# Swapping side chains in a minibinder for an HK97 gp10 family protein

The surface covered here, on a phage protein of the HK97 gp10 family, combines an exposed strand edge with largely hydrophobic helical faces. A 68-residue minibinder pairs its fourth strand with that edge and lays its sheet against the helices. All structures and outcomes below are model predictions, and experiments might disagree.

Target: MMNSPFQRAIQDIRARRKRAVEEVCLIVEADAKQLCPVDTGTLKRSITHKVKDEENKTLGAVGSNVEYAYWAERHTPYLEPAVDQNQQVIINRIEEVFQS

Starting binder: ESELEIEIEYDPENGILIVKLTFKIKDPDGKVLLEINLNLEIRKEGDTFEIYADQSNPTEEELEEEEQ

Predicted complex (target, then binder):
């Protein structure tokens, strides 16, 4: 029952939590696709994200289901640098989501 | 009135970026009426990037204290 300003604030923060996770995943996904080795377009096209939102937590993931993705990351990292290179962009986007 | 506080921690050995957010609702005198805490962990897990966002809301006990 969402009858109080406190409960409405809790649900507003939950909605922003989901949006923040989604936008961070999009930032990482986009850069991972740019850094991905070009030997095959299959890996690059397979990079995607998933978001699972629950009452008290939101989980986001970026990756690929192609069989050789693990070995591709080991030989020519694309996810690790996508995160490392975008730390400030990620922080800024989280701030923007919660300040808006 | 609402206030947002953001604290950022980075663990370079594990490649974990942590963003902690504290959202507060205050009365005109500055007394905190509601505090919501978020902890966002951002890391690589094998061949997958993961972000975990956990929200901690006031307990029933904390809300009862506001009523006193």
């Amino acid at each position: 029952m969402m009858n109080s300003p406190f409960q409405r604030a809790i649900q507003d923060i939950r909605a922003r939590r989901k949006r923040a996770v989604e936008e961070v995943c999009l930032i990482v996904e986009a850069d991972a696709k740019q850094l991905c080795p070009v030997d095959t377009g299959t890996l690059k096209r397979s990079i995607t994200h998933k978001v699972k939102d629950e009452e008290n937590k939101t989980l986001g993931a970026v990756g690929s289901n192609v069989e050789y993705a693990y070995w591709a990351e080991r030989h020519t990292p694309y996810l690790e640098p996508a995160v490392d290179q975008n730390q400030q962009v990620i922080i800024n986007r989280i701030e923007e989501v919660f300040q808006s | 009135e609402s206030e947002l506080e953001i604290e950022i921690e980075y663990d370079p050995e594990n490649g974990i970026l942590i963003v902690k957010l504290t959202f507060k609702i205050k009365d005109p005198d500055g007394k905190v009426l509601l505090e919501i805490n978020l902890n966002l962990e951002i890391r690589k897990e094998g061949d997958t990037f993961e972000i975990y966002a956990d929200q901690s809301n006031p307990t029933e006990e904390e809300l009862e204290e506001e009523e006193q």

Every swap is in the binder. Each mutant is built on, and compared with, the best design so far: the incumbent.

## Leu21Pro and Asp47Ser

Problem: True or false: this mutant would outperform the incumbent in binding the target.

Solution: False, a tie is predicted. Pro21 still meets target Phe98. Ser47 stays against target Tyr70 but loses aspartate's hydrogen bond to its backbone, so that bond seems dispensable.

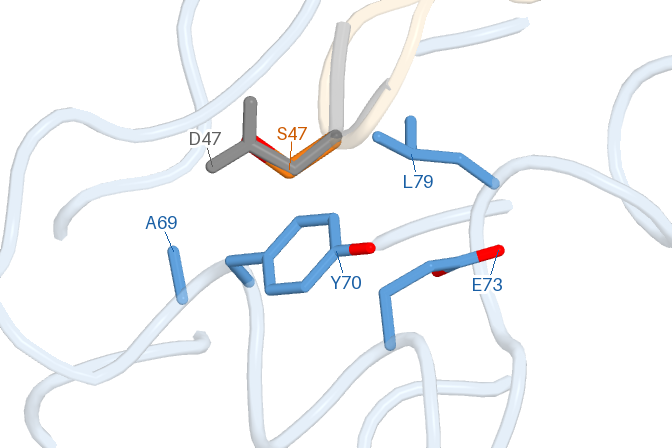
Asp47Ser near target Tyr70 and Glu73, with the old side chain gray, the new orange and target residues blue. Only one of the repeated predictions is pictured each time, with dashes for its possible hydrogen bonds; only those that persist from model to model count as bonds in the text.

## Ile6Val, Ile42Leu, Ile51Gln and Asn57His

Problem: Does binding get worse or better?

Solution: Much worse, most likely, and no reliable complex emerges. Binder Ile51 lies against target Val21, Val24 and Gly60. Polar glutamine plausibly suits that greasy patch poorly, though the other swaps may contribute.

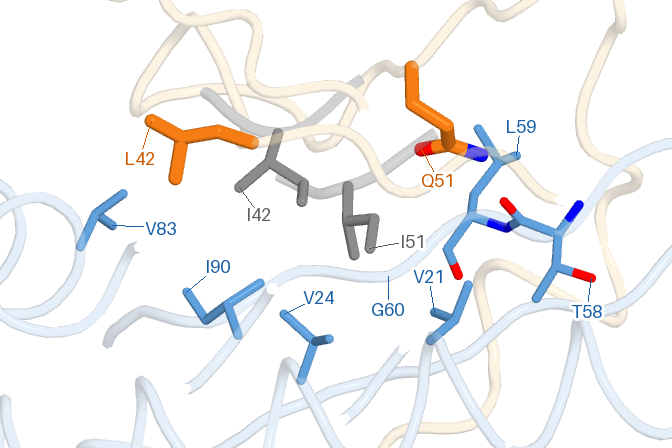
Ile51Gln and Ile42Leu, laid onto the earlier pose, near target Val21, Val24 and Ile90.

## Ile8Val, Leu38Val, Lys44Ile and Tyr52Glu

Problem: Are these swaps worth making?

Solution: Probably, yes: a gain in binding is predicted. Ile44 trades lysine's salt bridge with target Glu73 for packing against target Leu79 and Val83, while Glu52 adds a salt bridge to target Lys57. Val8 keeps target Ile91, and Val38 largely withdraws from the interface. Better hydrophobic and charge matching may explain the gain, but no swap is isolated. All four carry forward in the new incumbent.

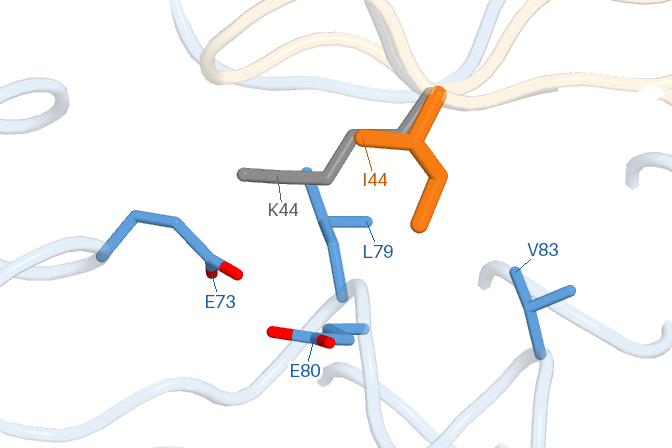
Lys44Ile near target Glu73, Leu79, Glu80 and Val83.

## Asp47Ser and Glu50Ile

Problem: How would these change the interaction?

Solution: They likely wouldn't. Ser47 loosens against target Tyr70, and position 50 only grazes target Gly60 with either side chain, so little seems at stake.

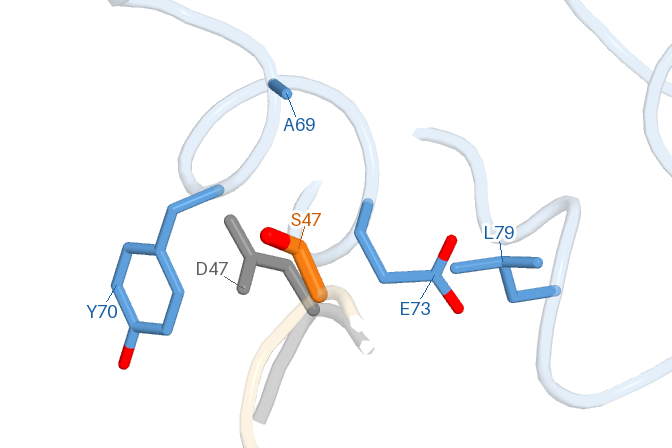
Asp47Ser near target Ala69 and Tyr70.

## Ala53Ser and Asp54Ala

Problem: True or false: this pair would beat the incumbent.

Solution: False, it is predicted to fall far short, with no trustworthy pose. Binder Ala53 pairs with target Thr58's backbone and rests against target Arg17, while binder Asp54 touches target Lys57. Adding a hydroxyl in close quarters or removing a charge could unsettle the paired strands.

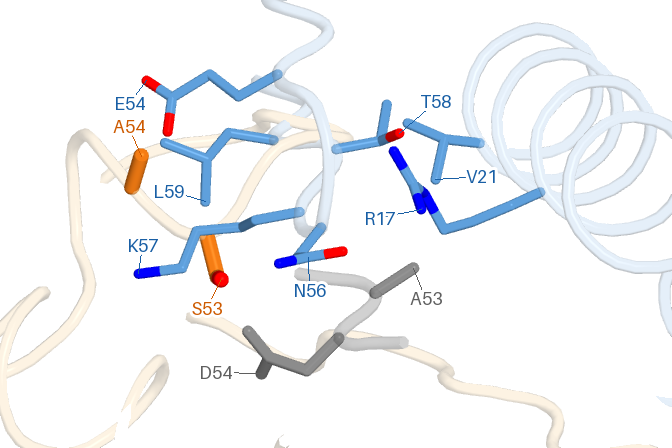
Ala53Ser and Asp54Ala, laid onto the earlier pose, near target Arg17, Lys57 and Thr58.

## Phe23Ala, Asp47His, Ile51Pro and Glu66Leu

Problem: Can you tell which way binding moves?

Solution: Sharply down, by prediction, and the binder's placement becomes uncertain. Proline lacks the backbone NH used in strand pairing, which probably disrupts position 51's bonding to target Gly60. Ala23 also removes a ring that covers target Ile13 and Phe98.

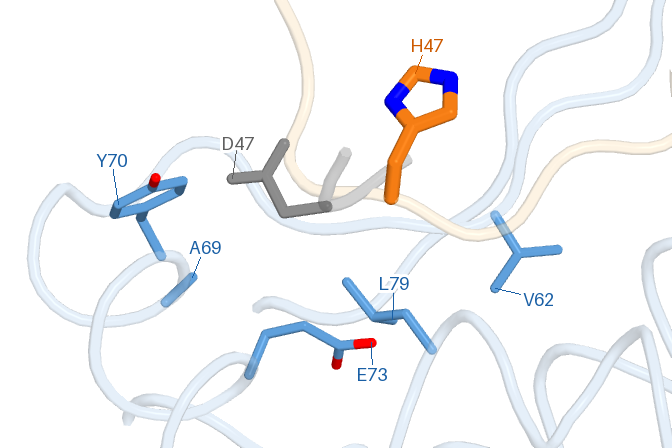
Asp47His near target Ala69, Tyr70 and Glu73.

## Asp47Asn and Phe49Val

Problem: Is this pair worth trying?

Solution: Not for binding; no change is expected. Asn47 keeps target Tyr70. Val49 gives up side-chain packing on target Val24 and Val62 but keeps the backbone bond to Val62 and meets target Val28, Leu79 and Val83. A smaller hydrophobe apparently suffices.

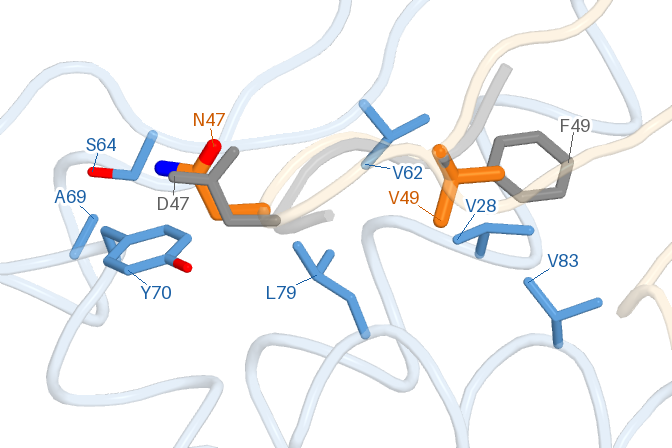
Phe49Val and Asp47Asn near target Val28, Val62, Tyr70 and Val83.

## Ile25Tyr, Leu40Ile, Glu52Ser and Glu66Leu

Problem: What would these do to the interaction?

Solution: Little, the prediction says. Tyr25 moves from target Phe6 to Ala9, while Ile40 and Leu66 keep target Ile94 and Phe6, respectively. Ser52 loses the salt bridge to target Lys57, suggesting that it is not essential.

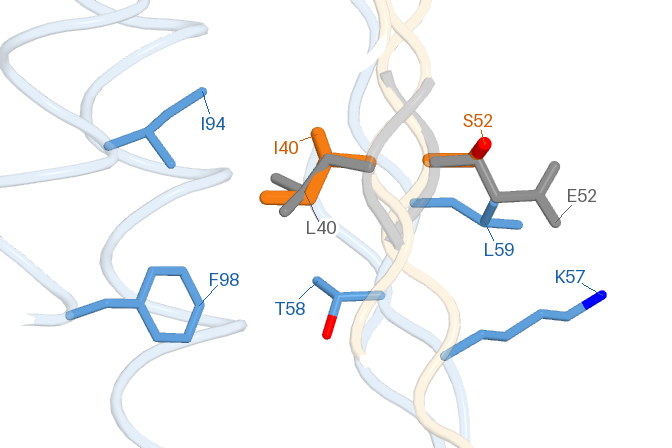
Glu52Ser and Leu40Ile near target Lys57, Leu59 and Ile94.

## Asp47Glu and Glu52Asp

Problem: True or false: this mutant would bind better than the incumbent.

Solution: False, the two are expected to tie. Glu47 stays on target Tyr70. The shorter Asp52 loses target Lys57, but binder Asp54 takes over the salt bridge, perhaps compensating.

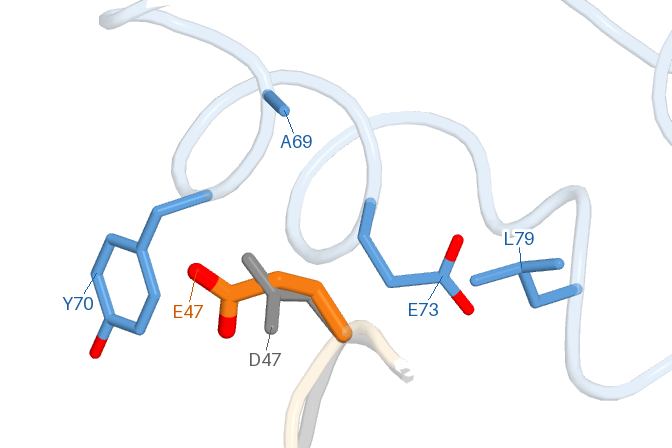
Asp47Glu near target Tyr70 and Glu73.

## Asp47Pro, Phe49Tyr, Ile51Phe and Glu67Leu

Problem: Is binding worse or better here?

Solution: Far worse, most likely. Phe51 spreads onto target Cys25 and Val28, and Tyr49 shifts from target Val24 and Val28 toward Leu79 and Glu80. Binder Leu17 and Leu40 lose target Ile91 and Ile94, as though the added bulk props the sheet away. Leu67 also drops a hydrogen bond to target Ser4.

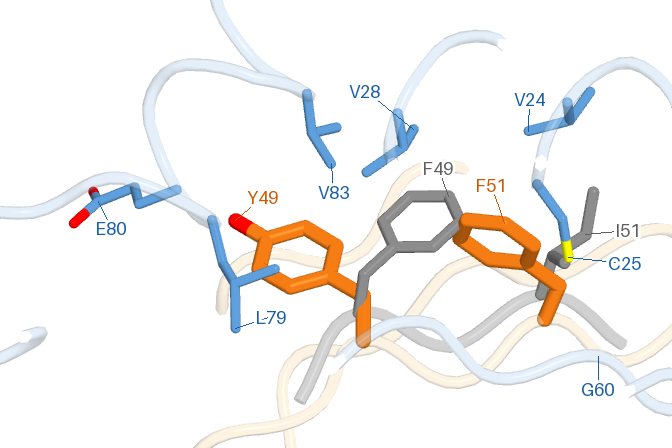
Ile51Phe and Phe49Tyr near target Val24, Cys25, Val28 and Leu79.

## Glu50Tyr and Ile51Trp

Problem: Would these swaps be worthwhile?

Solution: Probably not; binding is predicted to fall steeply. Tyr50 gains target Ala61. Trp51 keeps isoleucine's partners and reaches target Ile94, which binder Leu40 loses. The large ring may crowd its neighbors, so added contact need not mean better fit.

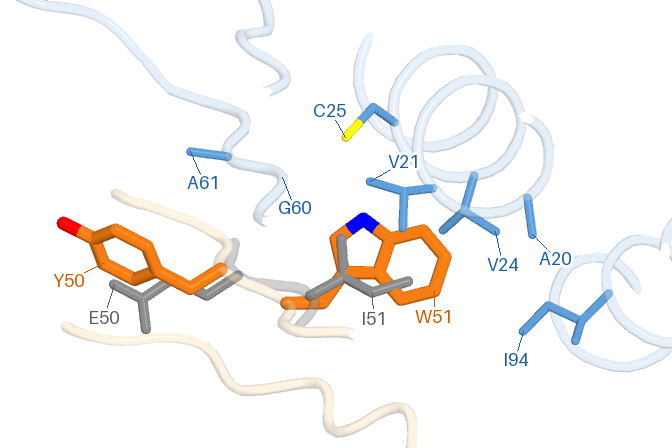
Ile51Trp and Glu50Tyr near target Val21, Val24, Ala61 and Ile94.

## Ile6Leu, Leu21Phe, Ile51Leu and Glu52Lys

Problem: How would the interaction respond?

Solution: It is expected to weaken. Leu51 keeps its backbone bond to target Gly60 but loses the packing there, and Lys52 replaces the salt bridge with a charge matching target Lys57. Leu6 loses target Gln99, while Phe21 gains target Ile94 and Glu95. Shape and charge could both matter.

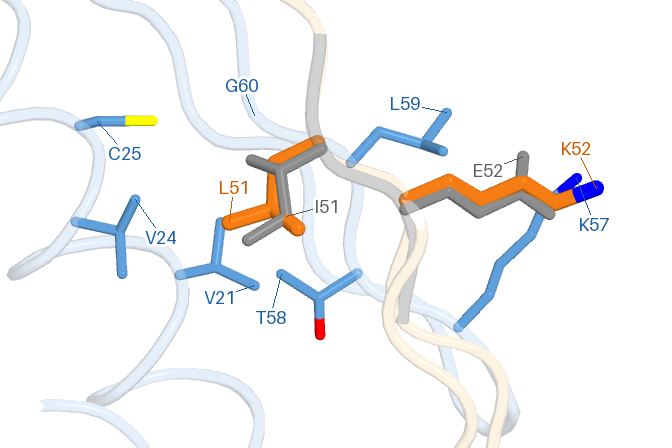
Ile51Leu and Glu52Lys near target Val21, Val24, Lys57 and Gly60.

## Phe23Arg, Glu50Ile, Asp54Asn and Gln55Glu

Problem: True or false: these would improve on the incumbent.

Solution: False, weaker binding is predicted. Arg23 brings positive charge near target Arg16, and Asn54 loosens from target Lys57. Glu55 forms a salt bridge with target Arg17 but loses glutamine's hydrogen bonds to the backbone of target Ile10 and Arg14. Unlike glutamine's amide, a carboxylate cannot donate to backbone carbonyls, which may be part of the cost.

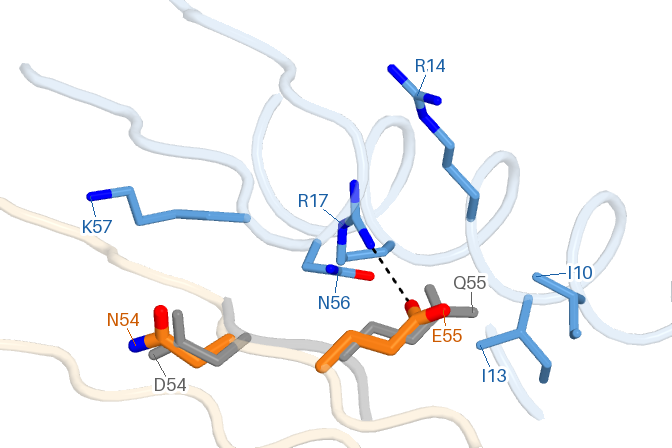
Gln55Glu and Asp54Asn near target Ile10, Arg14, Arg17 and Lys57.

## Leu34Ser and Ile51Tyr

Problem: Does this pair help or hurt binding?

Solution: It most likely hurts badly, leaving no dependable pose. Ser34 removes a hydrophobic partner of target Phe6, and Tyr51 brings another bulky ring to the site by target Val21 and Val24. Either could be responsible.

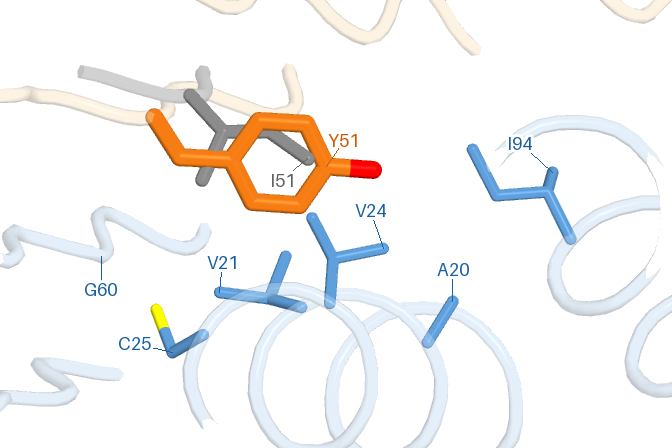
Ile51Tyr near target Val21, Val24 and Gly60.

## Leu17Arg and Phe49Tyr

Problem: Is this mutant worth pursuing?

Solution: Probably not; a large drop in binding is predicted. Binder Arg17 loses leucine's contact with target Ile91. Tyr49 keeps phenylalanine's partners but brings a hydroxyl among the target's valines. Both swaps plausibly put polarity where hydrophobic side chains fit better.

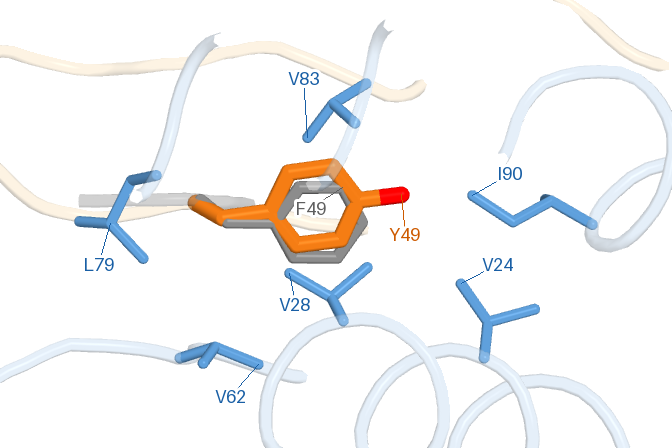
Phe49Tyr near target Val24, Val28, Val62 and Val83.

## Glu1Gly and Asp47Ser

Problem: How would these alter the interaction?

Solution: They are predicted to strengthen it. Position 1 has no lasting target contact before or after, and Ser47 rests on target Tyr70 as aspartate does. The contacts do not explain the gain, and earlier mutants containing Asp47Ser only tie. Both swaps carry forward in the new incumbent.

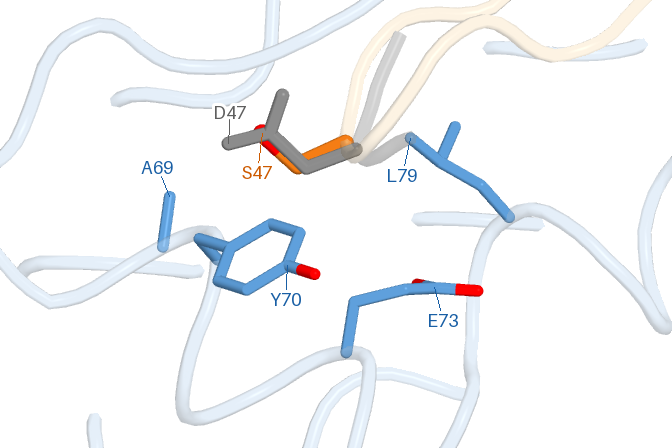
Asp47Ser near target Ala69, Tyr70 and Leu79.

## Phe49Tyr and Gln55Met

Problem: True or false: this mutant would outbind the incumbent.

Solution: False, it is expected to underperform. Tyr49 leaves target Val24 and Val28 and hydrogen bonds to target Glu80's backbone, while binder Ile44 loses target Leu79 and Val83. Met55 packs well but forfeits glutamine's side-chain hydrogen bonds. Either loss might outweigh the new contacts.

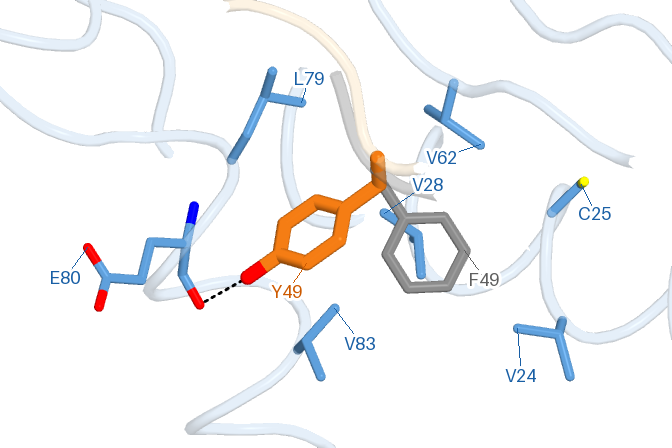
Phe49Tyr near target Val24, Val28, Glu80 and Val83.

## The final design

The best design overall carries Glu1Gly, Ile8Val, Leu38Val, Lys44Ile, Asp47Ser and Tyr52Glu. It is predicted to bind better than the start, with a confidently modelled interface.

Final binder: GSELEIEVEYDPENGILIVKLTFKIKDPDGKVLLEINVNLEIRIEGSTFEIEADQSNPTEEELEEEEQ

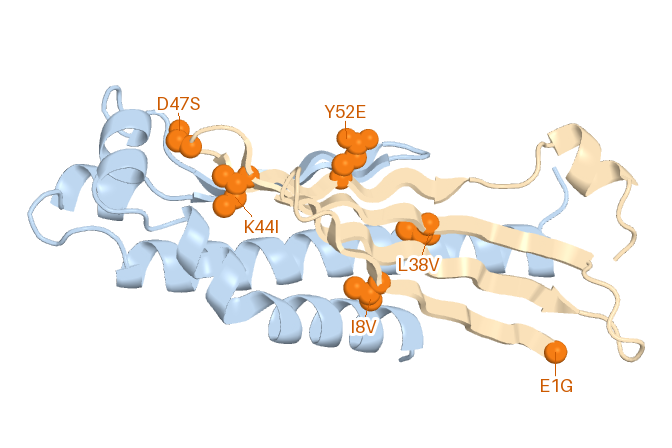
The final complex, with the target pale blue, the binder pale orange and changed side chains as orange spheres.

## What this target wants

The predictions favor an intact fourth strand, with binder positions 49, 51, 53 and 55 pairing with the backbone of target Val62, Gly60, Thr58 and Asn56. They favor phenylalanine or valine at 49, isoleucine at 51, alanine at 53 and hydrogen-bonding glutamine at 55. Every mutant replacing Ile51 or Gln55, or introducing Tyr49, fares worse, although always alongside other swaps.

Around that strand, they favor hydrophobic binder residues: Leu17 on target Ile91, Phe23 on target Ile13 and Phe98, Leu34 on target Phe6, and Ile44 on target Leu79 and Val83. An acid near target Lys57 fits but seems optional, and binder position 47 accepts several polar side chains.

They disfavor rings, proline or glutamine at binder position 51, polar replacements on the hydrophobic face, and positive charge beside target Arg16 or Lys57.